Mutating a minibinder against a Roadblock/LAMTOR2 domain protein

A lone tryptophan marked the site, on a helical face it shared with hydrophobic and basic side chains. The target was a Roadblock/LAMTOR2 domain-containing protein from unclassified Deltaproteobacteria, and the minibinder had 72 residues. All structures and binding effects here, however plausible, were computed rather than measured.

Target sequence: MFQEILQKISTHVDGVMGCMLLDHDSVPISQIFPNVDEESITMMAVEVTNLLASLKKRNALEEMGQVEEFMLTTERLTALCRIVGGEYILLLALAPNADIERGRTMLRLMSPWIEKIL

Starting binder: MSDIEKAINKVVDKVLEANGLDPDDPDQKDAPFELIEDFLKSKYGEDYDPEDAEEVANDPEILEKFYEWLAQ

The predicted pose of the binder on its target:
Amino acid sequence: MFQEILQKISTHVDGVMGCMLLDHDSVPISQIFPNVDEESITMMAVEVTNLLASLKKRNALEEMGQVEEFMLTTERLTALCRIVGGEYILLLALAPNADIERGRTMLRLMSPWIEKIL
Amino acid sequence: MSDIEKAINKVVDKVLEANGLDPDDPDQKDAPFELIEDFLKSKYGEDYDPEDAEEVANDPEILEKFYEWLAQ
């Protein structure tokens, strides 16, 4: 179920290095890594999850509502992250020259169905 | 633009609107086009009649069918 959804994301967005659905403890529910070393992306996913947990502890951000999405761009990749079902993370890792808005739109389209299945 | 392409775009518009996205934004509209094209090909084959695509676009269950297909 989730694997098929991640596969469709990975084949309909150019430049995908990895796609992961993570629970709140950074444990992968499903993942796919076309043509790349998954270890680097998995390490990034752990750091992204830790950052989100730290942000949730701050009272000022809590008054602004729940985090829905964020993006981390490094010299080697962009990680697009969308929160699904309040605590799960849909992560799409893109190569530096990929079309970020296409990836971001794709995650928005897939999120309601992923949430329903979770 | 072909009749098939027009029908694909109608389904794209419905999918975008259902997800709070803007069908008038070219980047948002372009993103799911190939995905919706693949969905419709899976339902009707590669040489489907444009009338079939129009019928699917007017189906009140089109979004449920699309999301069911995503998980296959």

In the starting model, binder helix 2 lay against the target's Lys8, His12, Arg102, Thr105 and Leu109, while helix 4 met the target's Lys8, Met110 and Trp113. Each mutant was built on the working design, the best so far, and compared with it. All mutations were in the binder.

Ala31Leu + Glu34Pro + Leu70Phe was computed to be strongly negative for binding. Ala31 had rested on the target's Arg102 and Thr105, Glu34 had paired with Arg102, and Leu70 had met Lys8 and Met110. No reliable complex emerged. Proline may have disrupted helix 2, but the mutations could not be separated.

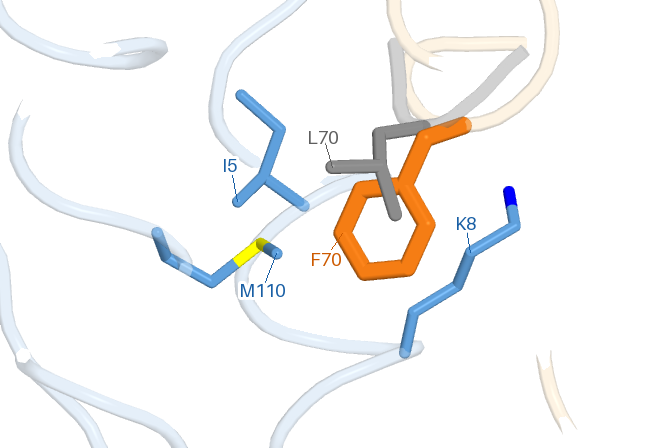
Leu70Phe beside target Ile5, Lys8 and Met110, with the old side chain gray, the new one orange and target residues blue. These views use one predicted model apiece and draw its polar contacts as dashes; a bond that most other predictions lack is treated as absent in the text.

The Glu34Arg + Leu35Trp + Ala71Met mutant was predicted to bind far worse. It could not be placed with confidence. Arginine reversed the charge facing the target's Arg102, and tryptophan added bulk where Leu35 had fitted against Lys8 and His12. Ala71 had only grazed the target. The cause remained open.

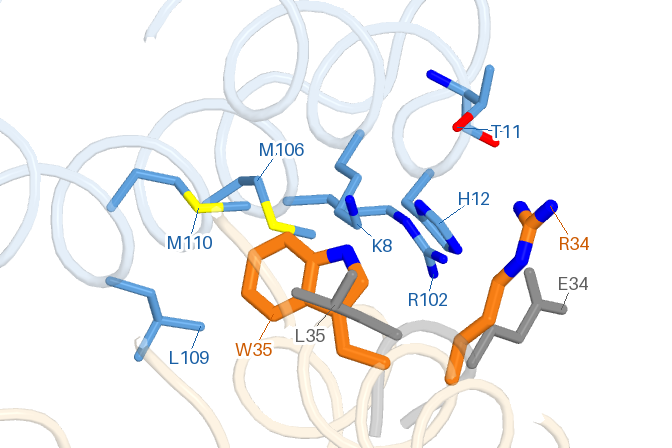
Leu35Trp and Glu34Arg, overlaid on the earlier pose, near target Lys8, His12 and Arg102.

With Pro32Leu + Leu35Gly + Tyr67Trp, the predicted verdict was severe impairment. Pro32 had touched the target's Leu109, and Tyr67 its Trp113. No dependable pose remained. Glycine removed Leu35's packing surface and may have loosened the helix.

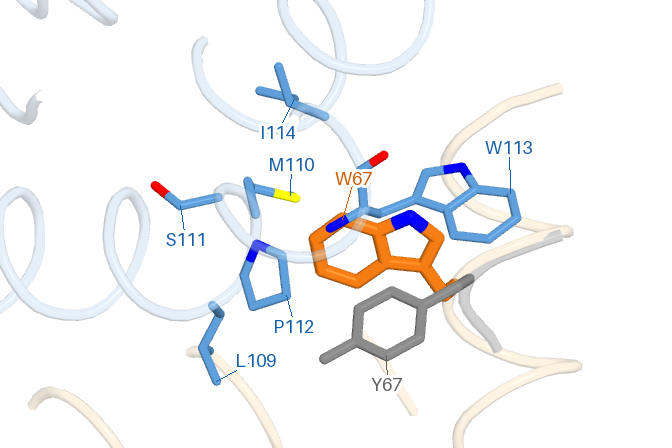
Tyr67Trp, overlaid on the earlier pose, near target Leu109, Pro112 and Trp113.

Leu63Asp + Tyr67Leu was predicted to be highly unfavorable. Leu63 had made no steady target contact, while Tyr67 had lain against the target's Trp113 and formed a backbone hydrogen bond with it. Without a credible pose, the loss went unexplained.

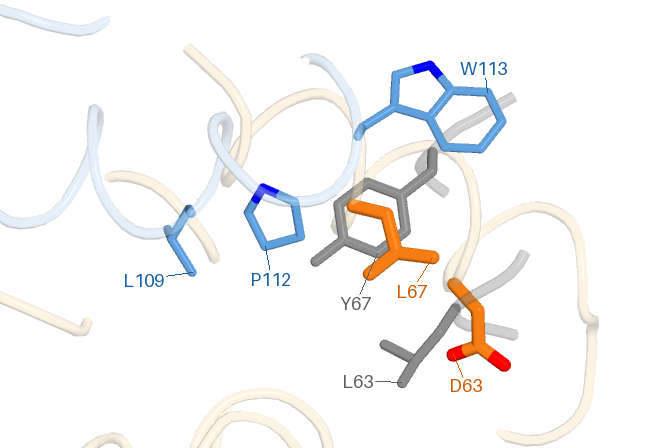
Tyr67Leu and Leu63Asp, overlaid on the earlier pose, near target Leu109, Pro112 and Trp113.

Val15Trp + Ala31Gln + Asp38Gln came out strongly negative for computed binding. Trp15 reached the target's Leu109 and Met110, Gln31 lay against His12, Arg102 and Met106, and Gln38 kept the hydrogen bond to His12. However, binder Trp69 and Gln72 lost their backbone hydrogen bonds with target Lys8. The added bulk may have displaced the binder's tail.

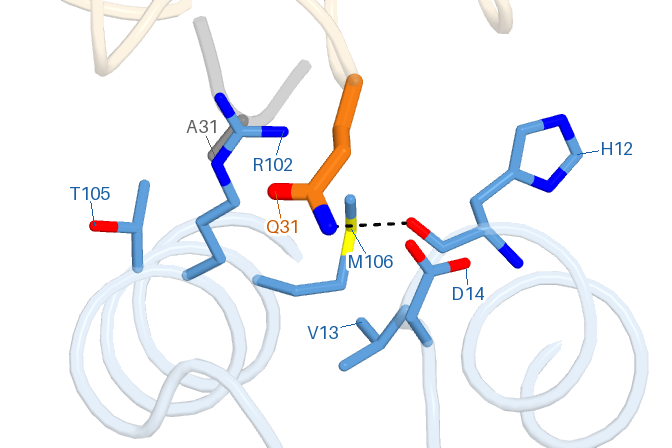
Ala31Gln beside target His12, Arg102, Thr105 and Met106.

The Pro32Leu mutant was predicted to bind worse. Leucine touched the target's Leu109 as proline had, but binder Asn19 left Leu109, Asp30 lost its salt bridge to Arg102, and Ala31 left Thr105. Helix 2 appeared to have shifted without gaining anything in return.

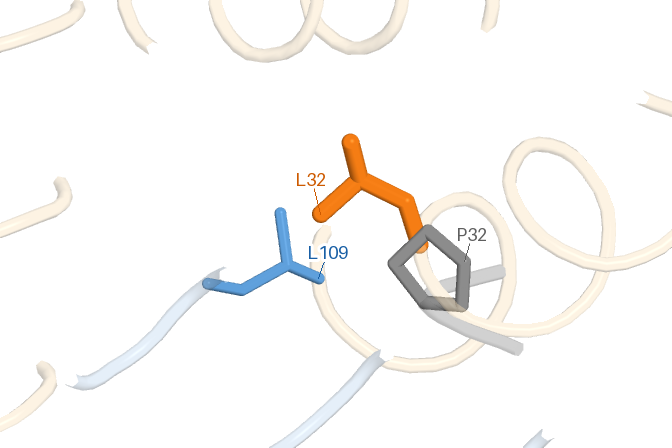
Pro32Leu beside target Leu109.

For Ala31Asp + Leu35Asn, the forecast was severe impairment. No trustworthy pose was found. Both mutations made nonpolar packing residues polar, one facing the target's Arg102 and Thr105, the other Lys8 and His12. Burying those groups may have been costly.

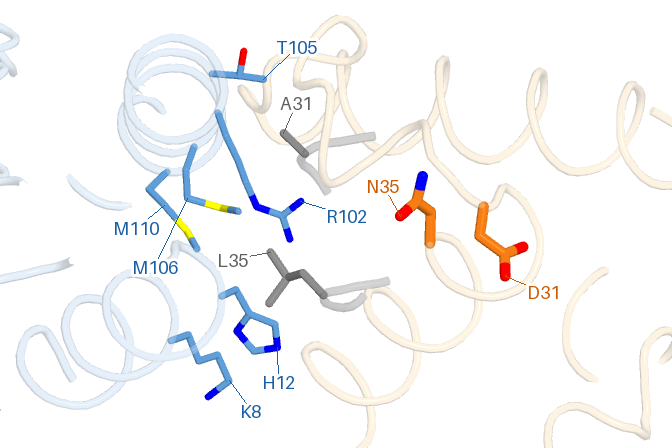
Ala31Asp and Leu35Asn, overlaid on the earlier pose, near target Lys8, His12, Arg102 and Thr105.

Pro32Leu + Ala71Arg was predicted to be favorable and became the working design. Arg71 packed against the target's Ile117, which alanine had not reached, presumably using its long aliphatic stem. Binder Val15 and Phe66 settled onto target Trp113, and Asp25 paired with Arg108, although Asn19 and Leu21 gave up contacts around Leu109. Leu32 still touched Leu109. Since Pro32Leu alone had hurt, the gain pointed to Arg71, at least alongside Leu32.

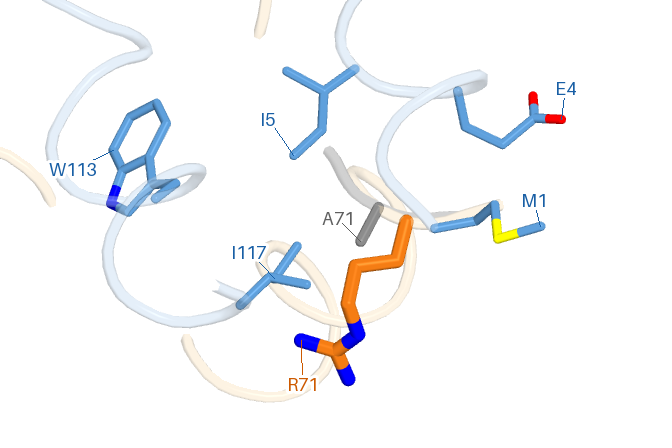
Ala71Arg beside target Met1, Trp113 and Ile117.

Computed against this new reference, Asn19Gln + Asp38Tyr + Gln72His was strongly negative. Asn19 had by then been hydrogen bonded to the target's Trp113, Asp38 to His12, and Gln72, through the backbone, to Lys8. All three sites changed together, and no convincing complex formed.

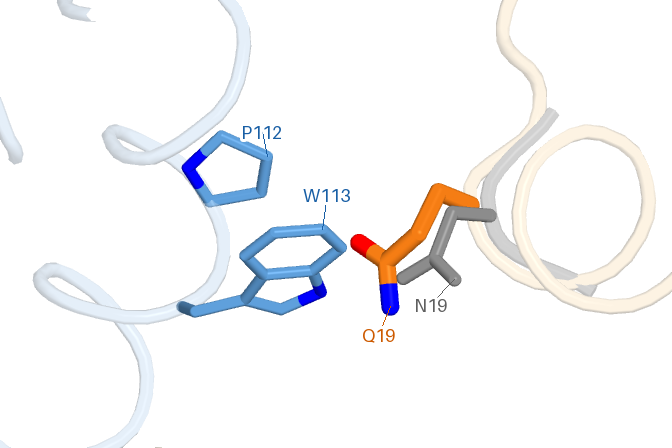
Asn19Gln, overlaid on the earlier pose, near target Pro112 and Trp113.

The Asn19His + Asp38Phe mutant was modelled as binding far worse. Its placement was again uncertain. Rings replaced the short polar partners of the target's Trp113 and His12, and phenylalanine could not supply aspartate's hydrogen bond. Either position could have been responsible.

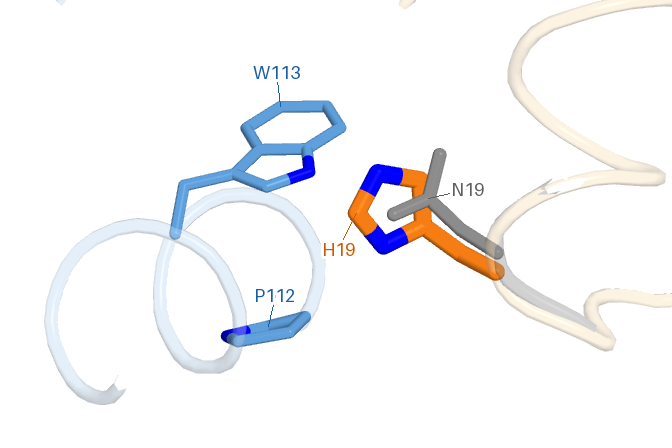
Asn19His, overlaid on the earlier pose, near target Pro112 and Trp113.

With Leu63Asp, the predicted verdict was improvement, and the mutation was kept. Leucine had had no steady partner, whereas aspartate brushed the target's Trp113 and Lys116, and binder Tyr67 gained packing against Lys116. A negative charge near that lysine plausibly helped, though no salt bridge appeared in this model.

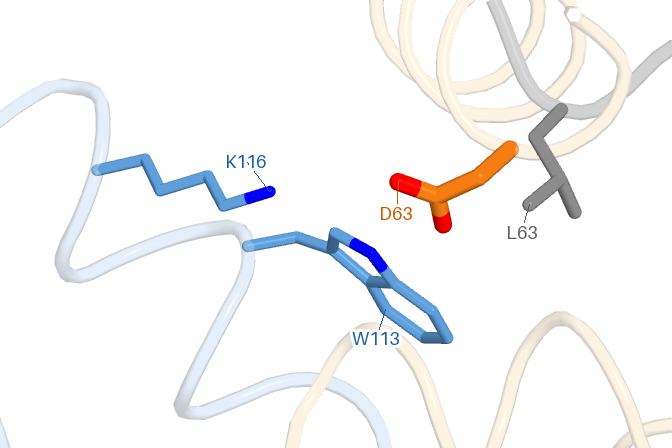
Leu63Asp beside target Trp113 and Lys116.

Asp38Ser + Asp63Gln + Tyr67Phe was about neutral for predicted binding and was not kept. Ser38 preserved the hydrogen bond to the target's His12. Gln63 drifted out of contact, while Phe67 added Ile117 to its contacts with Trp113 and Lys116. A gain and a loss may have cancelled.

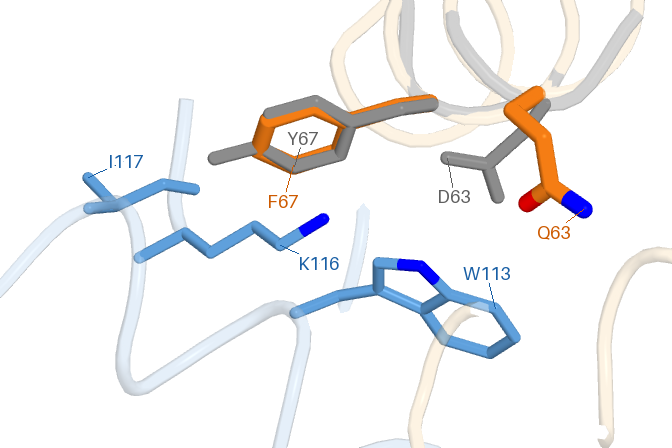
Tyr67Phe and Asp63Gln near target Trp113, Lys116 and Ile117.

The computed effect of Gln28Tyr + Asp63Leu + Arg71Met was strongly negative. Tyr28 extended from the target's Thr105 to Arg108 and Leu109, and Met71 added Met1 and Ile5 to Ile117. Yet Leu63 lost touch with the target, binder Asn19 and Tyr67 both left Lys116, and Leu21 left Pro112. Undoing the helpful aspartate likely contributed.

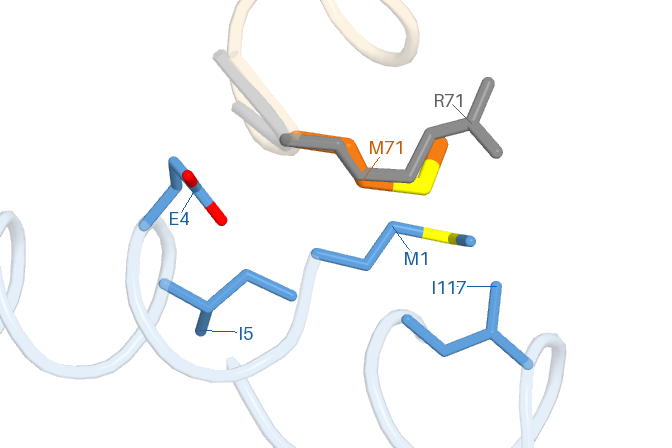
Arg71Met beside target Met1, Ile5 and Ile117.

The Ala31Ile + Tyr67Leu mutant was expected to bind worse. Ile31 pressed against the target's Arg102, Thr105, Met106 and Leu109, which alanine had only skimmed, and Leu67 retained Trp113 and Lys116. The contacts offered no clear reason for the decline.

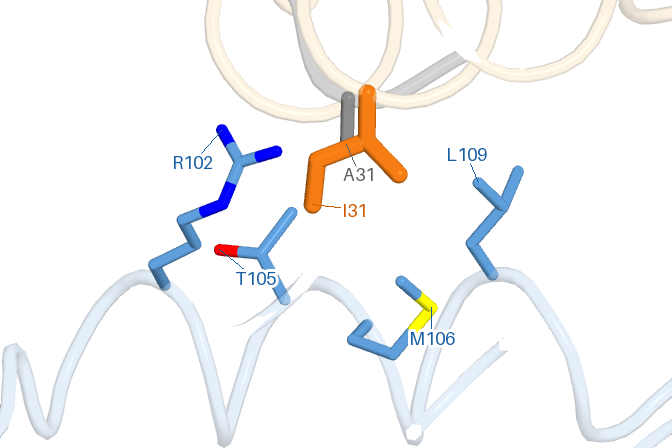
Ala31Ile beside target Arg102, Thr105, Met106 and Leu109.

For Val15Leu + Gln28Lys + Tyr67Leu, the forecast was improvement, and this became the working design. Leu15 stayed on the target's Trp113, Lys28 added Arg108 to its contact with Thr105, and Leu67 added Ile117. Binder Leu32 now reached Trp113 and Asp63 hydrogen bonded to it, while Asn19 lost that bond and Leu35 left Met110. Closer packing around the indole may have helped, but no single mutation could be credited. Asp63 and Leu67, which had fared badly together in the starting design, now coexisted.

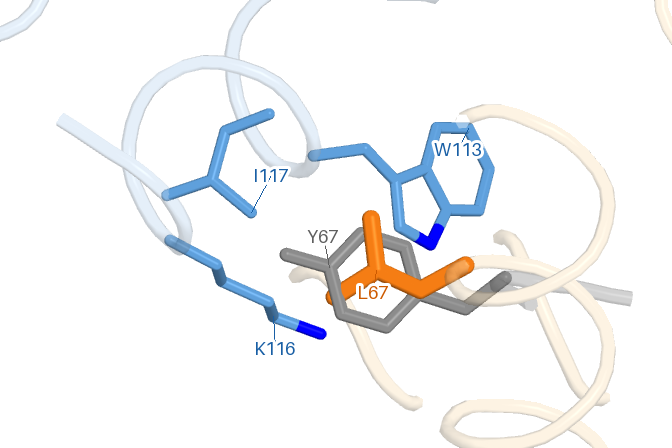
Tyr67Leu beside target Trp113, Lys116 and Ile117.

Leu15Ile + Asn19Met + Asp63Trp was predicted to be highly unfavorable. All three new side chains touched the target's Trp113. However, Met19 lacked asparagine's hydrogen bond to Lys116, and Trp63 lacked aspartate's salt bridge to Lys116 and hydrogen bond to Trp113. Binder Leu21 also left Leu109 and Pro112, and Lys28 sat close to the like-charged Arg108. Hydrophobic bulk apparently could not replace the polar partners.

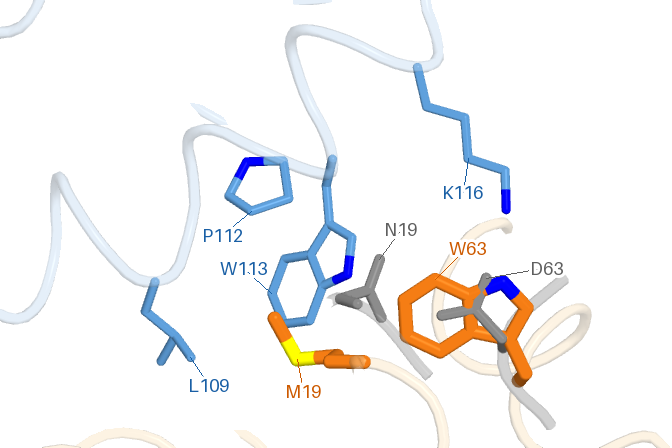
Asn19Met and Asp63Trp beside target Leu109, Pro112, Trp113 and Lys116.

Glu34Arg + Arg71Lys was roughly flat for computed binding and was set aside. Arg34 traded a salt bridge for like-charge proximity to the target's Arg102, but binder Asp30 took over the pairing, perhaps compensating. Lys71 held Ile117 and also reached Met1.

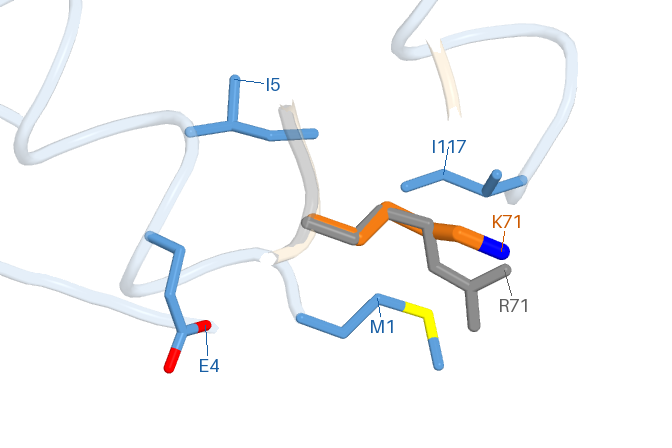
Arg71Lys beside target Met1, Ile5 and Ile117.

The Phe66Ile + Arg71Ala mutant was predicted to bind far worse. It yielded no reliable pose. The ring against the target's Trp113 and the long side chain against Ile117 were removed together, plausibly weakening helix 4's hold.

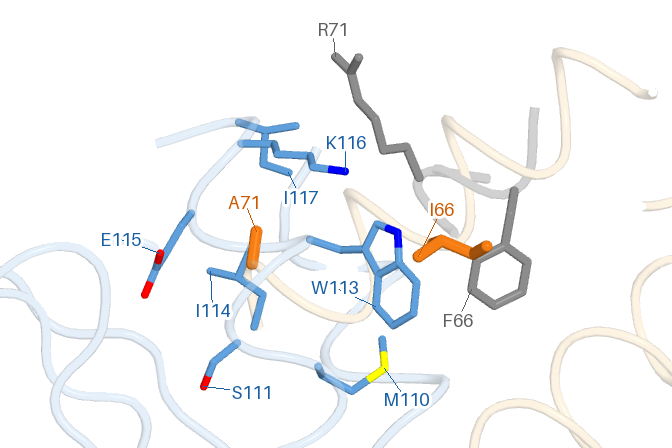
Arg71Ala and Phe66Ile, overlaid on the earlier pose, near target Met110, Trp113 and Ile117.

With Leu16Pro + Arg71His, the predicted verdict was severe impairment. No credible complex formed. Leu16 had only brushed the target's Leu109, so proline may have acted by breaking helix 1, while histidine may have fallen short of Ile117.

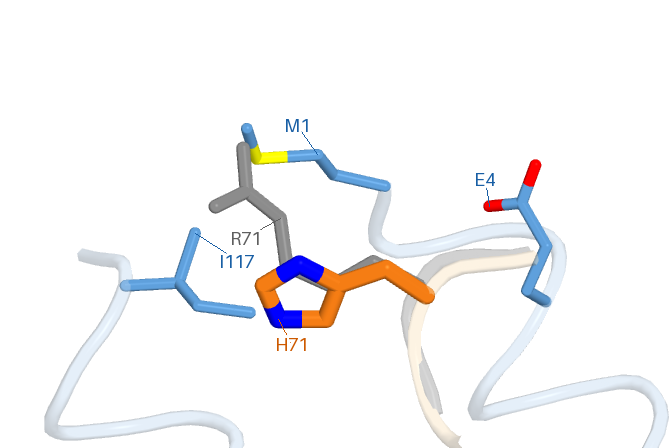
Arg71His beside target Met1, Glu4 and Ile117.

The best design carried Val15Leu + Gln28Lys + Pro32Leu + Leu63Asp + Tyr67Leu + Ala71Arg. It was predicted to bind far better than the start, with a confidently modelled interface.

Final binder: MSDIEKAINKVVDKLLEANGLDPDDPDKKDALFELIEDFLKSKYGEDYDPEDAEEVANDPEIDEKFLEWLRQ

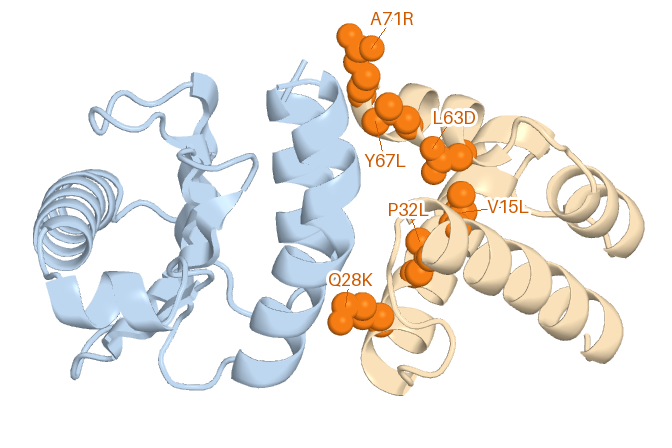
The final complex, with the target pale blue, the binder pale orange and side chains that differ from the start as orange spheres.

Overall, the predictions favored surrounding the target's Trp113 with hydrophobic side chains, here binder Leu15, Leu32, Phe66, Leu67 and Leu70. They also favored short polar partners for target Lys116, namely binder Asn19 and Asp63, and a long basic residue at binder position 71, arginine or perhaps lysine, lying against target Ile117.

Elsewhere, the favored design held target His12 with Leu35 and a small hydrogen-bonding residue at position 38, covered Leu109 and Pro112 with Leu21, and kept the backbone hydrogen bonds between its tail and Lys8. Target Arg102 had an acidic partner, Glu34, for which Asp30 seemed able to stand in.

The predictions disfavored mutants with new prolines in helices, larger residues at position 31, replacements for Asn19 or Leu35, rings at position 38, or hydrophobic residues in place of Asp63. These changes came in combination, so each warning remained tentative. Extra contacts alone did not ensure better predicted binding, and several mutants that gained them while losing established hydrogen bonds fared far worse.